# Mutations in a minibinder against a HepT family RNase toxin

The target is the HepT family RNase toxin of a type VII toxin-antitoxin system from Gammaproteobacteria.

Target sequence: MLDAYLDNLVEHSLECLQLLNEISLLASKGTLTKIEQSAAERQLQVLTEAAIGIAKHWVKQQQGSAPADAYSSFEKLSQLGLLTAEELGQWRKIIGLRNALVHDYLNFSREVLQQVLTQRHYLQVFDFIQQAVLALRSEP

Starting binder sequence: MTEEEREKLEEILETLRKYQTQIFLAIYRLQKNGGDKEIIRKLMKLYESYQEAIKIVEEILESN

Co-folded model of the target and the binder:
């Protein structure tokens, strides 16, 4: 159950990272096409949802239950000493961007997407997923 | 910091991240397959060292 979940998460997160790295390179060279923009947005959504999902698993492993909302999981991890205050602040921004990607009336502009891709802000999401995977595998 | 120095640090950062991902995959596969726990422990330490190195390079790039 957990093993299959983690295997799928690792596989899909690496696929997201590979595609985001490719699109990041394109964004550094110029304006993305609409197809490239849509692909990047989808991959950012998938990657962020994966991170939120595994954060809930990690909190549940630590205390038996997980908060209902996405940000509260990261806040709990910070309270447990598993995230720094700086990292938690970054997650507030990441959750805000994910909320913009999910809702129909978006403030997620092409300019914001360009910055996320060229500055590779998505790497923080991937780094967290790796840490959570290793933590869950190391503890019963 | 010169533009040339910045470009070299960005290349170093990319290389560190590439190797950190390979270390992650090695740890994950060993954990999954019941690999040697001492090897896993050493690789976890190496992974953490790469995390620290990445953070240092990022801080240098951010401070300009």
């Amino acid at each position: 159950m957990l093993d299959a979940y983690l295997d799928n998460l690792v596989e899909h997160s690496l696929e997201c990272l590979q595609l985001l790295n490719e699109i990041s390179l394109l964004a550094s060279k110029g304006t993305l096409t609409k197809i490239e923009q849509s692909a990047a947005e989808r991959q950012l959504q998938v990657l962020t949802e994966a991170a939120i999902g595994i954060a809930k698993h990690w909190v549940k492993q630590q205390q038996g239950s997980a908060p209902a909302d996405a940000y509260s999981s990261f806040e709990k991890l910070s309270q447990l000493g598993l995230l720094t205050a700086e990292e938690l602040g970054q997650w507030r921004k990441i959750i805000g961007l994910r909320n913009a990607l999910v809702h129909d009336y978006l403030n997620f502009s092409r300019e914001v997407l360009q910055q996320v891709l060229t500055q590779r802000h998505y790497l923080q999401v991937f780094d967290f997923i790796q840490q959570a995977v290793l933590a869950l595998r190391s503890e019963p | 910091m010169t533009e040339e120095e910045r470009e070299k640090l960005e290349e170093i950062l990319e290389t560190l991240r590439k190797y950190q991902t390979q270390i992650f995959l090695a740890i994950y596969r060993l954990q999954k397959n019941g690999g040697d726990k001492e090897i896993i422990r050493k690789l976890m330490k190496l992974y953490e060292s790469y995390q620290e190195a990445i953070k240092i390079v990022e801080e240098i790039l951010e401070s300009n």

All structures and binding effects described here are computed, and none is measured.

1. The pair p.Glu14Ala and p.Leu25Ile, placed in the starting design, leaves predicted binding where it was. Both sit in the binder's first helix. Alanine gives up the salt bridge from Glu14 to target Arg120, while isoleucine rests against target Leu14 just as leucine does. The bridge therefore looks dispensable, although the two effects cannot be separated. Neither mutation is kept.

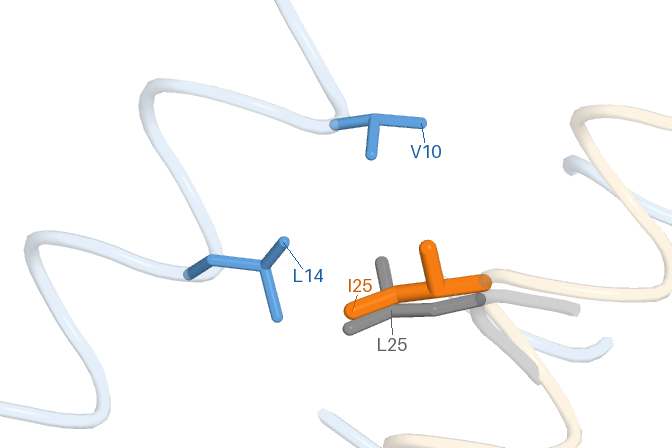
The p.Leu25Ile site beside target Val10 and Leu14, with the old side chain gray, the new one orange and target residues blue. Dashes in these pictures mark polar contacts in a single prediction; the description keeps to bonds found in a majority of the models.

2. For the binder carrying p.Arg17Tyr, predicted association with the target is on par with the starting design. In the first helix, Arg17 lies against target Leu123 and pairs its charge with target Asp127. Tyrosine keeps the nonpolar contact and loses the salt bridge, which suggests that its ring can make up for the missing charge here. Arginine stays.

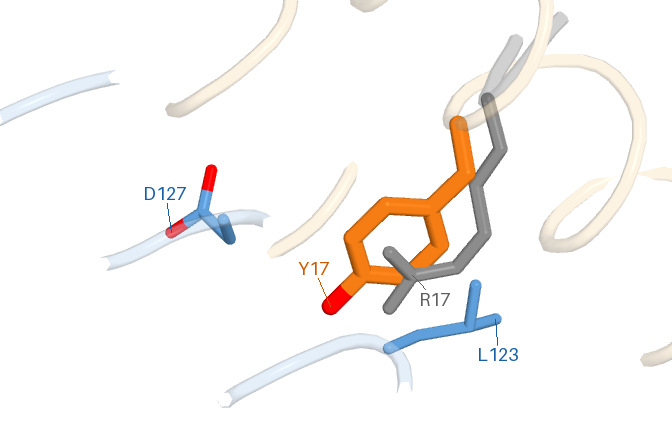
The p.Arg17Tyr site with target Leu123 and Asp127.

3. Here p.Ile27Arg lowers predicted binding. Both side chains reach from the first helix to target Leu134. Elsewhere, binder Gln31 gains a hydrogen bond to the backbone of target Arg137, and binder Glu14 loses its bridge to target Arg120. A plausible reading is that a charged group, which is costly to remove from water, suits the leucine less well than a compact hydrocarbon does. Isoleucine stays.

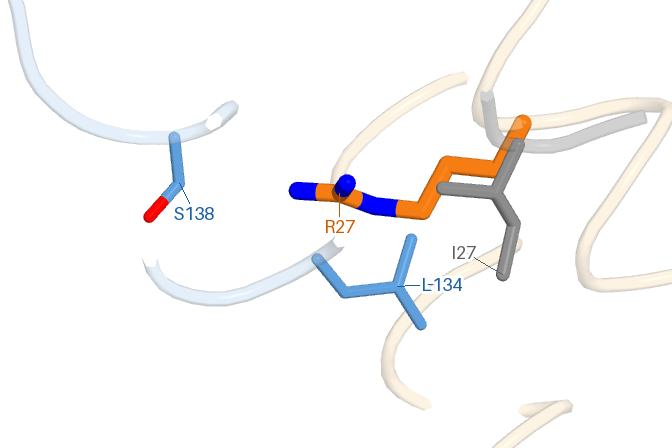
The p.Ile27Arg site with target Leu134 and Ser138.

4. Introducing p.Gln31Thr into the starting design leaves modelled binding unchanged. Late in the first helix, Gln31 leans on target Arg137 and hydrogen-bonds to target Ser138. The shorter threonine retains only the contact with Arg137, so that hydrogen bond appears to contribute little. The mutation is not carried forward.

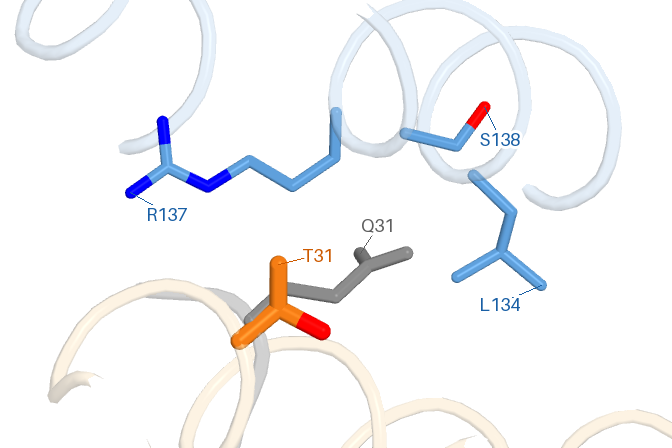
The p.Gln31Thr site with target Leu134, Arg137 and Ser138.

5. For the candidate carrying p.Phe24Gln, predicted association is strongly disfavored relative to the starting design. Phe24 projects from the first helix into a largely nonpolar patch formed by target Val10, Gln130, Val133 and Leu134. With glutamine, the binder cannot be placed reliably, so there are no new contacts to read. The ring probably acts as an anchor that a flexible, polar amide cannot replace, and it is retained.

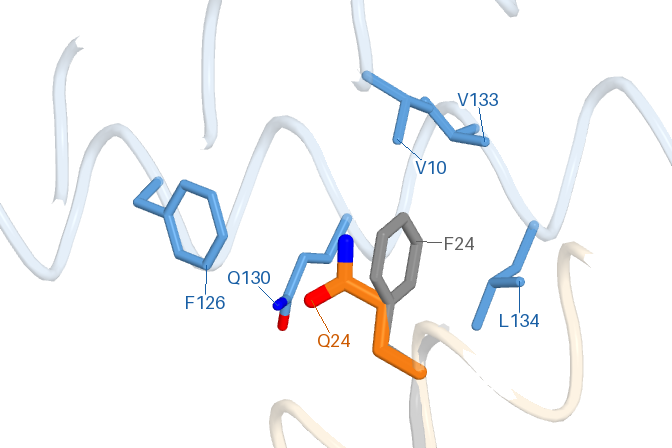
The p.Phe24Gln variant laid onto the earlier design's pose, with target Val10, Phe126, Gln130, Val133 and Leu134.

6. The mutation p.Gln20Arg keeps computed binding steady. Gln20, in the first helix, only grazes target Asp127 and Gln130, whereas arginine forms a salt bridge with Asp127. However, binder Arg17 loses its own bridge to that aspartate and ends up near the like charge of target Arg120. The new bridge seems merely to replace an existing one, and the mutation is set aside.

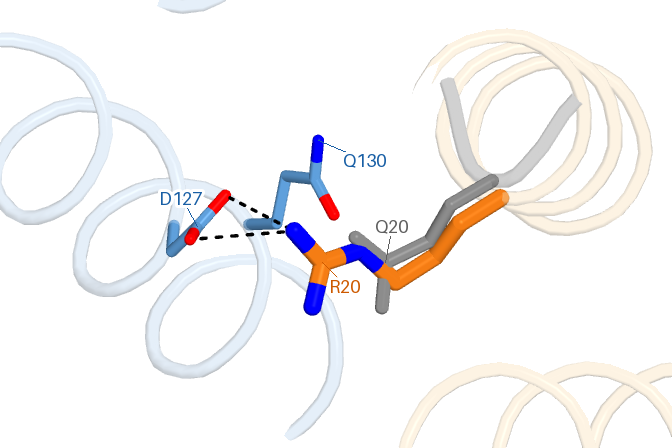
The p.Gln20Arg site with target Asp127 and Gln130.

7. Placed in the starting design, p.Tyr47Trp shifts predicted binding favorably. Tyr47, in the binder's second helix, hydrogen-bonds to target Gln130 and lies against both that residue and target Leu134. Tryptophan preserves these interactions and also reaches target Gln131. Its larger ring system likely helps by covering more surface while still offering a hydrogen-bond donor. The gain comes even though binder Arg17 leaves target Asp127 and approaches target Arg120. This candidate becomes the best design so far.

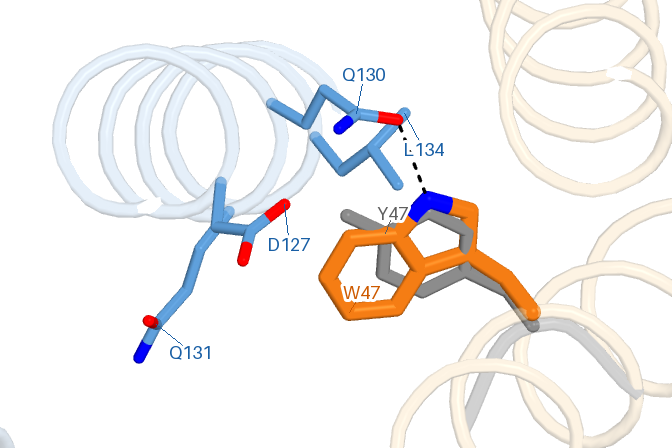
The p.Tyr47Trp site with target Asp127, Gln130, Gln131 and Leu134.

8. With p.Gln20His, the binder's expected association matches that of the best design so far. Histidine, like glutamine, only brushes target Asp127 and Gln130. Exchanging one polar group for another at such a loosely engaged position apparently changes little, and glutamine remains.

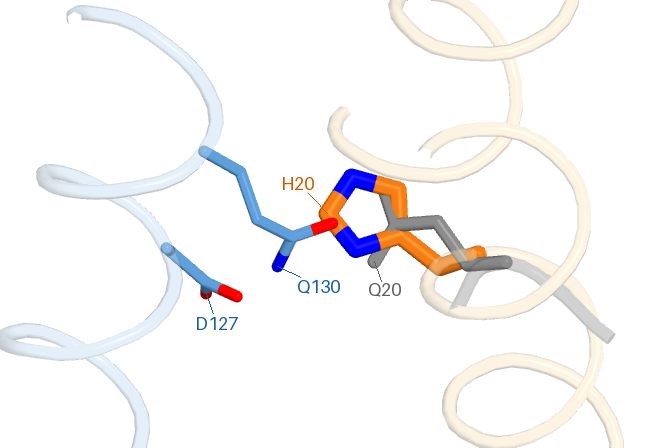
The p.Gln20His site with target Asp127 and Gln130.

9. Together, p.Leu13Met and p.Arg17Phe lower predicted binding. In the first helix, Leu13 has no lasting contact with the target, and methionine just reaches target Arg120. Phenylalanine at binder position 17 keeps the contact with target Leu123 and removes the positive charge near Arg120. These changes look harmless, so the contacts do not explain the loss, and neither mutation can be blamed alone. Both are dropped.

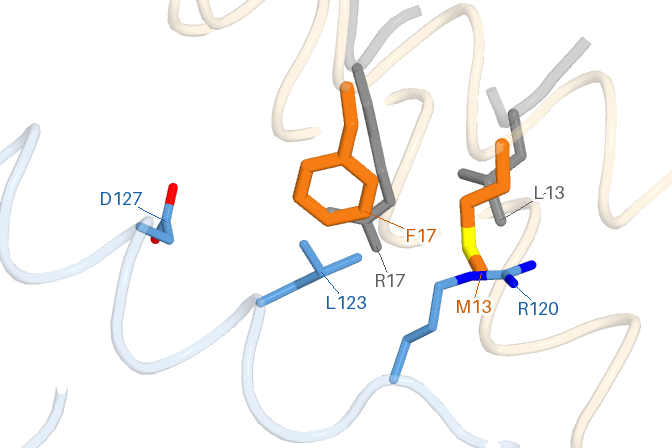
The p.Arg17Phe and p.Leu13Met sites with target Arg120, Leu123 and Asp127.

10. Now placed in the Trp47 design, p.Phe24Gln shifts predicted binding very unfavorably. The ring that meets target Val10, Gln130, Val133 and Leu134 is removed, and again no trustworthy bound arrangement emerges. The larger side chain on the second helix evidently cannot compensate, so Phe24 stays.

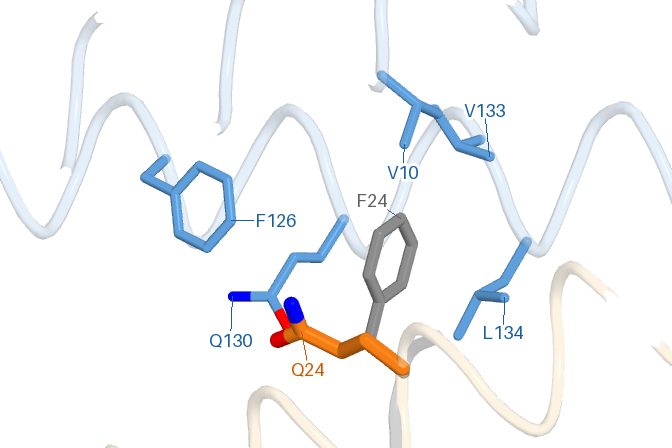
The p.Phe24Gln variant superposed on the earlier design's pose, beside target Val10, Phe126, Gln130, Val133 and Leu134.

11. For the binder carrying p.Thr21Ile, modelled association is level with the best design so far. Thr21, in the first helix, skims target Leu14, Phe126 and Gln130. Isoleucine replaces its hydroxyl with hydrocarbon and settles against Phe126. The pairing is chemically sensible, but an added contact need not bring a net gain. Threonine is retained.

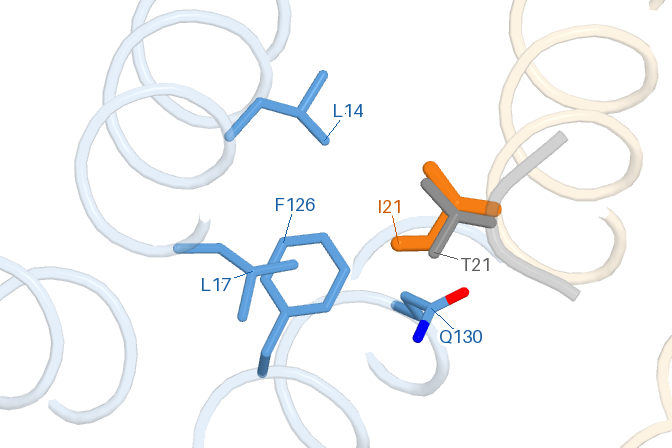
The p.Thr21Ile site with target Leu14, Leu17, Phe126 and Gln130.

12. Here p.Leu13Tyr and p.Gln31Phe together raise predicted binding. Tyrosine lies against target Arg120, which leucine does not engage. Phenylalanine gives up glutamine's hydrogen bonds to target Ser138 and the backbone of target Leu134, and rests on target Arg137 and Ser138. Meanwhile, binder Arg17 moves away from Arg120 and regains its bridge to target Asp127, and binder Lys55 pairs with target Glu87. Aromatic rings often sit well against arginine, which may help at either site, but the credit cannot be divided. Both mutations join the best design so far.

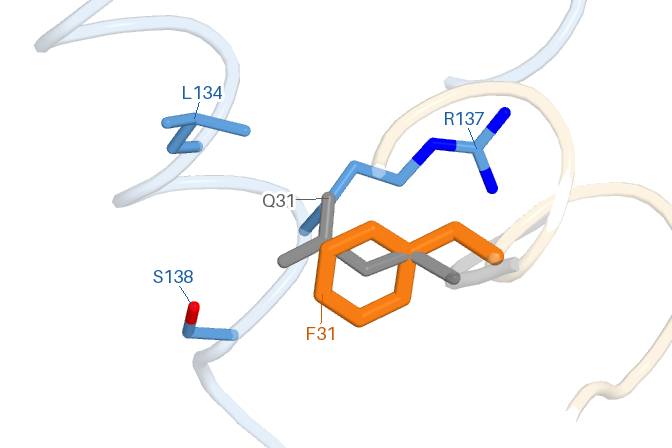
The p.Gln31Phe site with target Leu134, Arg137 and Ser138.

13. Added to this updated design, p.Thr21Ile leaves computed binding where it was. Binder Thr21 now already rests against target Phe126, and isoleucine does the same. Both side chains branch close to the backbone, and the extra hydrocarbon seems to offer nothing further. Threonine again stays.

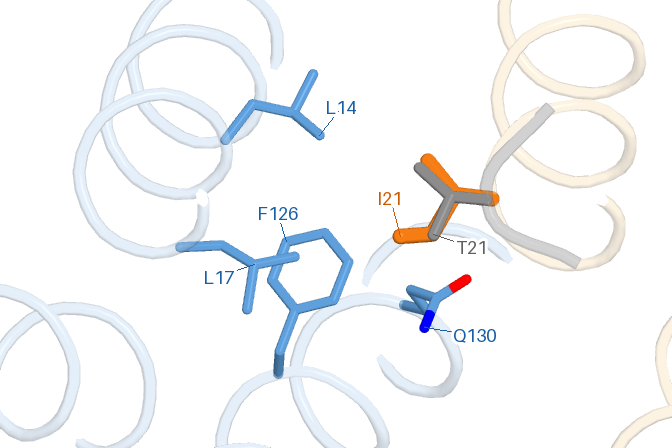
The p.Thr21Ile mutation beside target Leu14, Leu17, Phe126 and Gln130.

14. For the candidate carrying p.Tyr28Gly, predicted association is favored over the best design so far. Tyr28, in the first helix, contacts target Leu6, Asp7, Val10, Val133 and Arg137, with hydrogen bonds to Arg137 and to the side chain and backbone of Asp7. Glycine keeps only a faint touch on Arg137, and binder Tyr13 also loses contact with target Arg120. These losses do not explain an improvement. Perhaps the bulky ring crowds the site and its removal lets the helix sit more comfortably, but that is conjecture. Gly28 is carried forward.

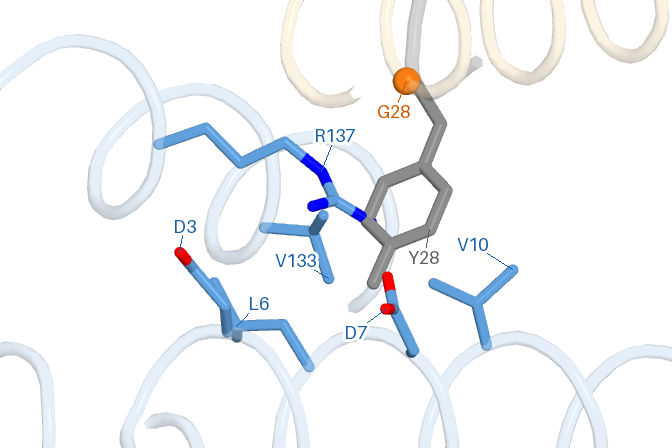
The p.Tyr28Gly site with target Asp3, Leu6, Asp7, Val10, Val133 and Arg137.

15. The mutation p.Glu14Asp keeps predicted binding steady. Aspartate is shorter by one methylene group but still forms the salt bridge with target Arg120. Taken with the earlier alanine candidate, this suggests that binder position 14 is tolerant. Glutamate remains.

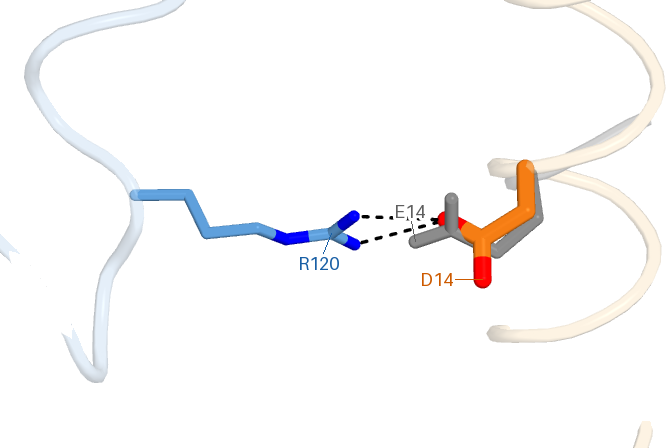
The p.Glu14Asp site with target Arg120.

16. Placing p.Lys32Gln in the best design so far causes a large unfavorable shift in predicted binding. Lys32, near the end of the first helix, lies against target Asp7 and forms a salt bridge with it. With neutral glutamine, the binder adopts a different pose, in which Gln32 hydrogen-bonds to target Asp127. The charge pair probably helps hold the helix in position, so lysine is kept.

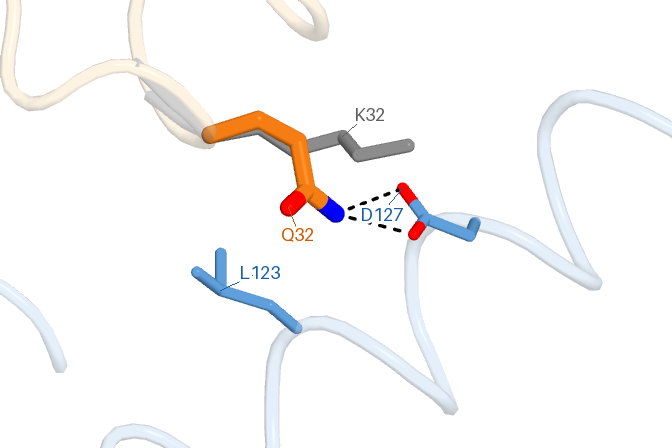
The p.Lys32Gln site with target Leu123 and Asp127, the old binder laid onto the new pose.

17. For the binder carrying p.Arg17Val and p.Gly28Gln, computed association is disfavored relative to the best design so far. Valine loses the bridge to target Asp127 and scarcely reaches target Leu123. Glutamine meets target Val10 and Arg137 and hydrogen-bonds to the latter, but binder Phe31 loses contact with target Ser138, and binder Lys32 loses its bridge to target Asp7. Renewed bulk at position 28 may displace its neighbors, though the shortened side chain at 17 could equally be responsible. Neither mutation is kept.

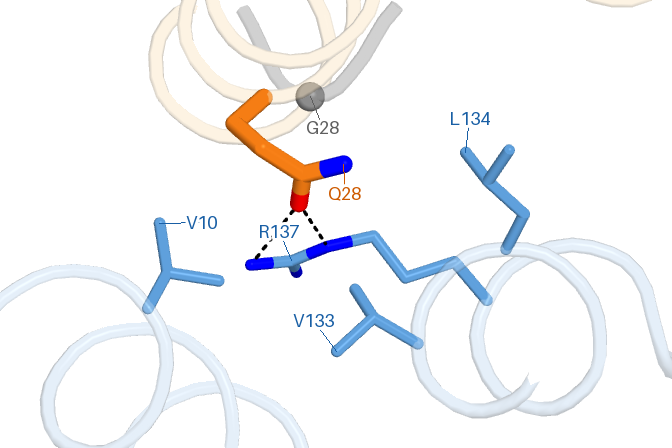
The p.Gly28Gln site with target Val10, Val133, Leu134 and Arg137.

18. Here p.Phe24Ile sharply lowers predicted binding. Isoleucine touches target Phe126 and Gln130 but no longer engages target Val10, Val133 or Leu134. Other interactions go too: binder Phe31 with target Ser138, the bridge from binder Lys32 to target Asp7, and the hydrogen bond from binder Trp47 to target Gln130. Since nonpolar isoleucine and polar glutamine both fare badly, the ring's size and flat shape likely matter beyond simple hydrophobicity. Phenylalanine stays.

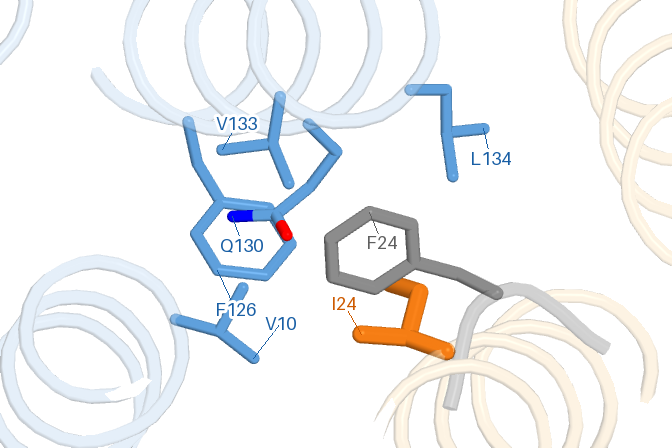
The p.Phe24Ile site with target Val10, Phe126, Gln130, Val133 and Leu134.

19. Introduced into the best design so far, p.Arg17Leu shifts modelled binding very unfavorably. Arginine lies along target Leu123 and bridges to target Asp127, whereas the leucine candidate has no dependable placement on the target. Lost charge is an incomplete explanation, because tyrosine is tolerated in the starting design. A long side chain with a polar tip may be what matters, or this later design may depend more on the bridge. Arginine is retained.

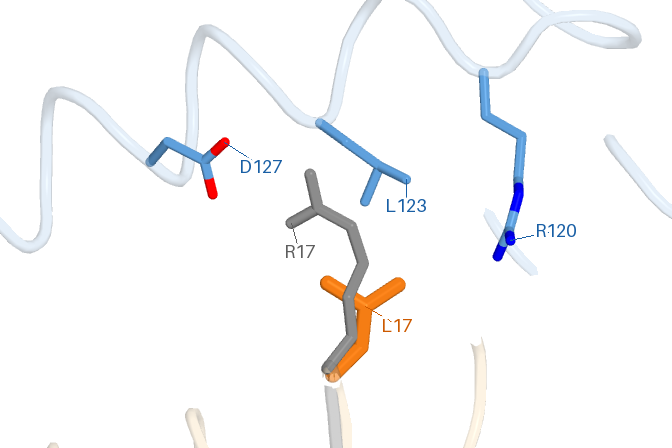
The p.Arg17Leu variant laid onto the earlier design's pose, with target Arg120, Leu123 and Asp127.

The best design overall is candidate 14, which carries p.Leu13Tyr, p.Tyr28Gly, p.Gln31Phe and p.Tyr47Trp. Its predicted binding is far better than that of the starting design, and its interface is modelled with confidence.

Final binder sequence: MTEEEREKLEEIYETLRKYQTQIFLAIGRLFKNGGDKEIIRKLMKLWESYQEAIKIVEEILESN

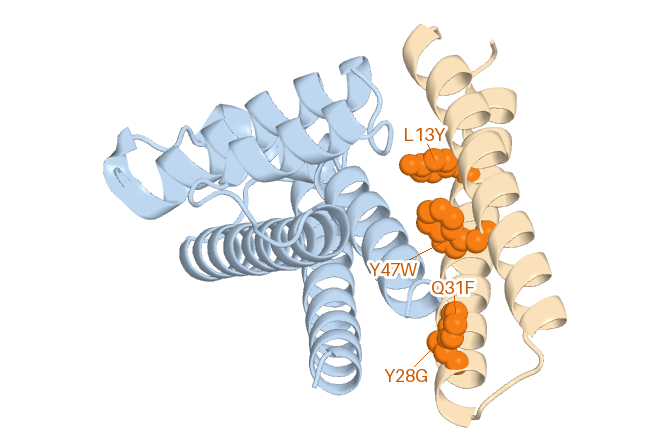
The whole final complex, with the target pale blue, the binder pale orange and the side chains that differ from the start as orange spheres.

For this target, the predictions favor a binder built around the helical surface at target Val10, Gln130, Val133 and Leu134. Binder Phe24 supplies the central ring, and Trp47 extends the coverage to target Gln131 while hydrogen-bonding to Gln130. Nonpolar side chains surround them, with binder Ile27 and Met44 on target Leu134 and binder Leu25 on target Leu14. Glycine is preferred to tyrosine at binder position 28. Aromatic residues at binder positions 13 and 31 are favored as a pair, although only Phe31, on target Arg137 and Ser138, keeps a steady contact in the final design.

Around that center, the predictions favor a positive charge at binder position 32, facing target Asp7, and a long, polar-tipped side chain such as arginine at 17, facing target Leu123 and Asp127. Binder Gln51 also hydrogen-bonds to Asp127, though its importance is untested, and positions 14, 20 and 21 accept the mutations tried without gain. The changes to avoid, by these predictions, are replacing the ring at 24, neutralizing 32, putting a shorter aliphatic residue at 17, introducing arginine at 27 and restoring a bulky ring at 28.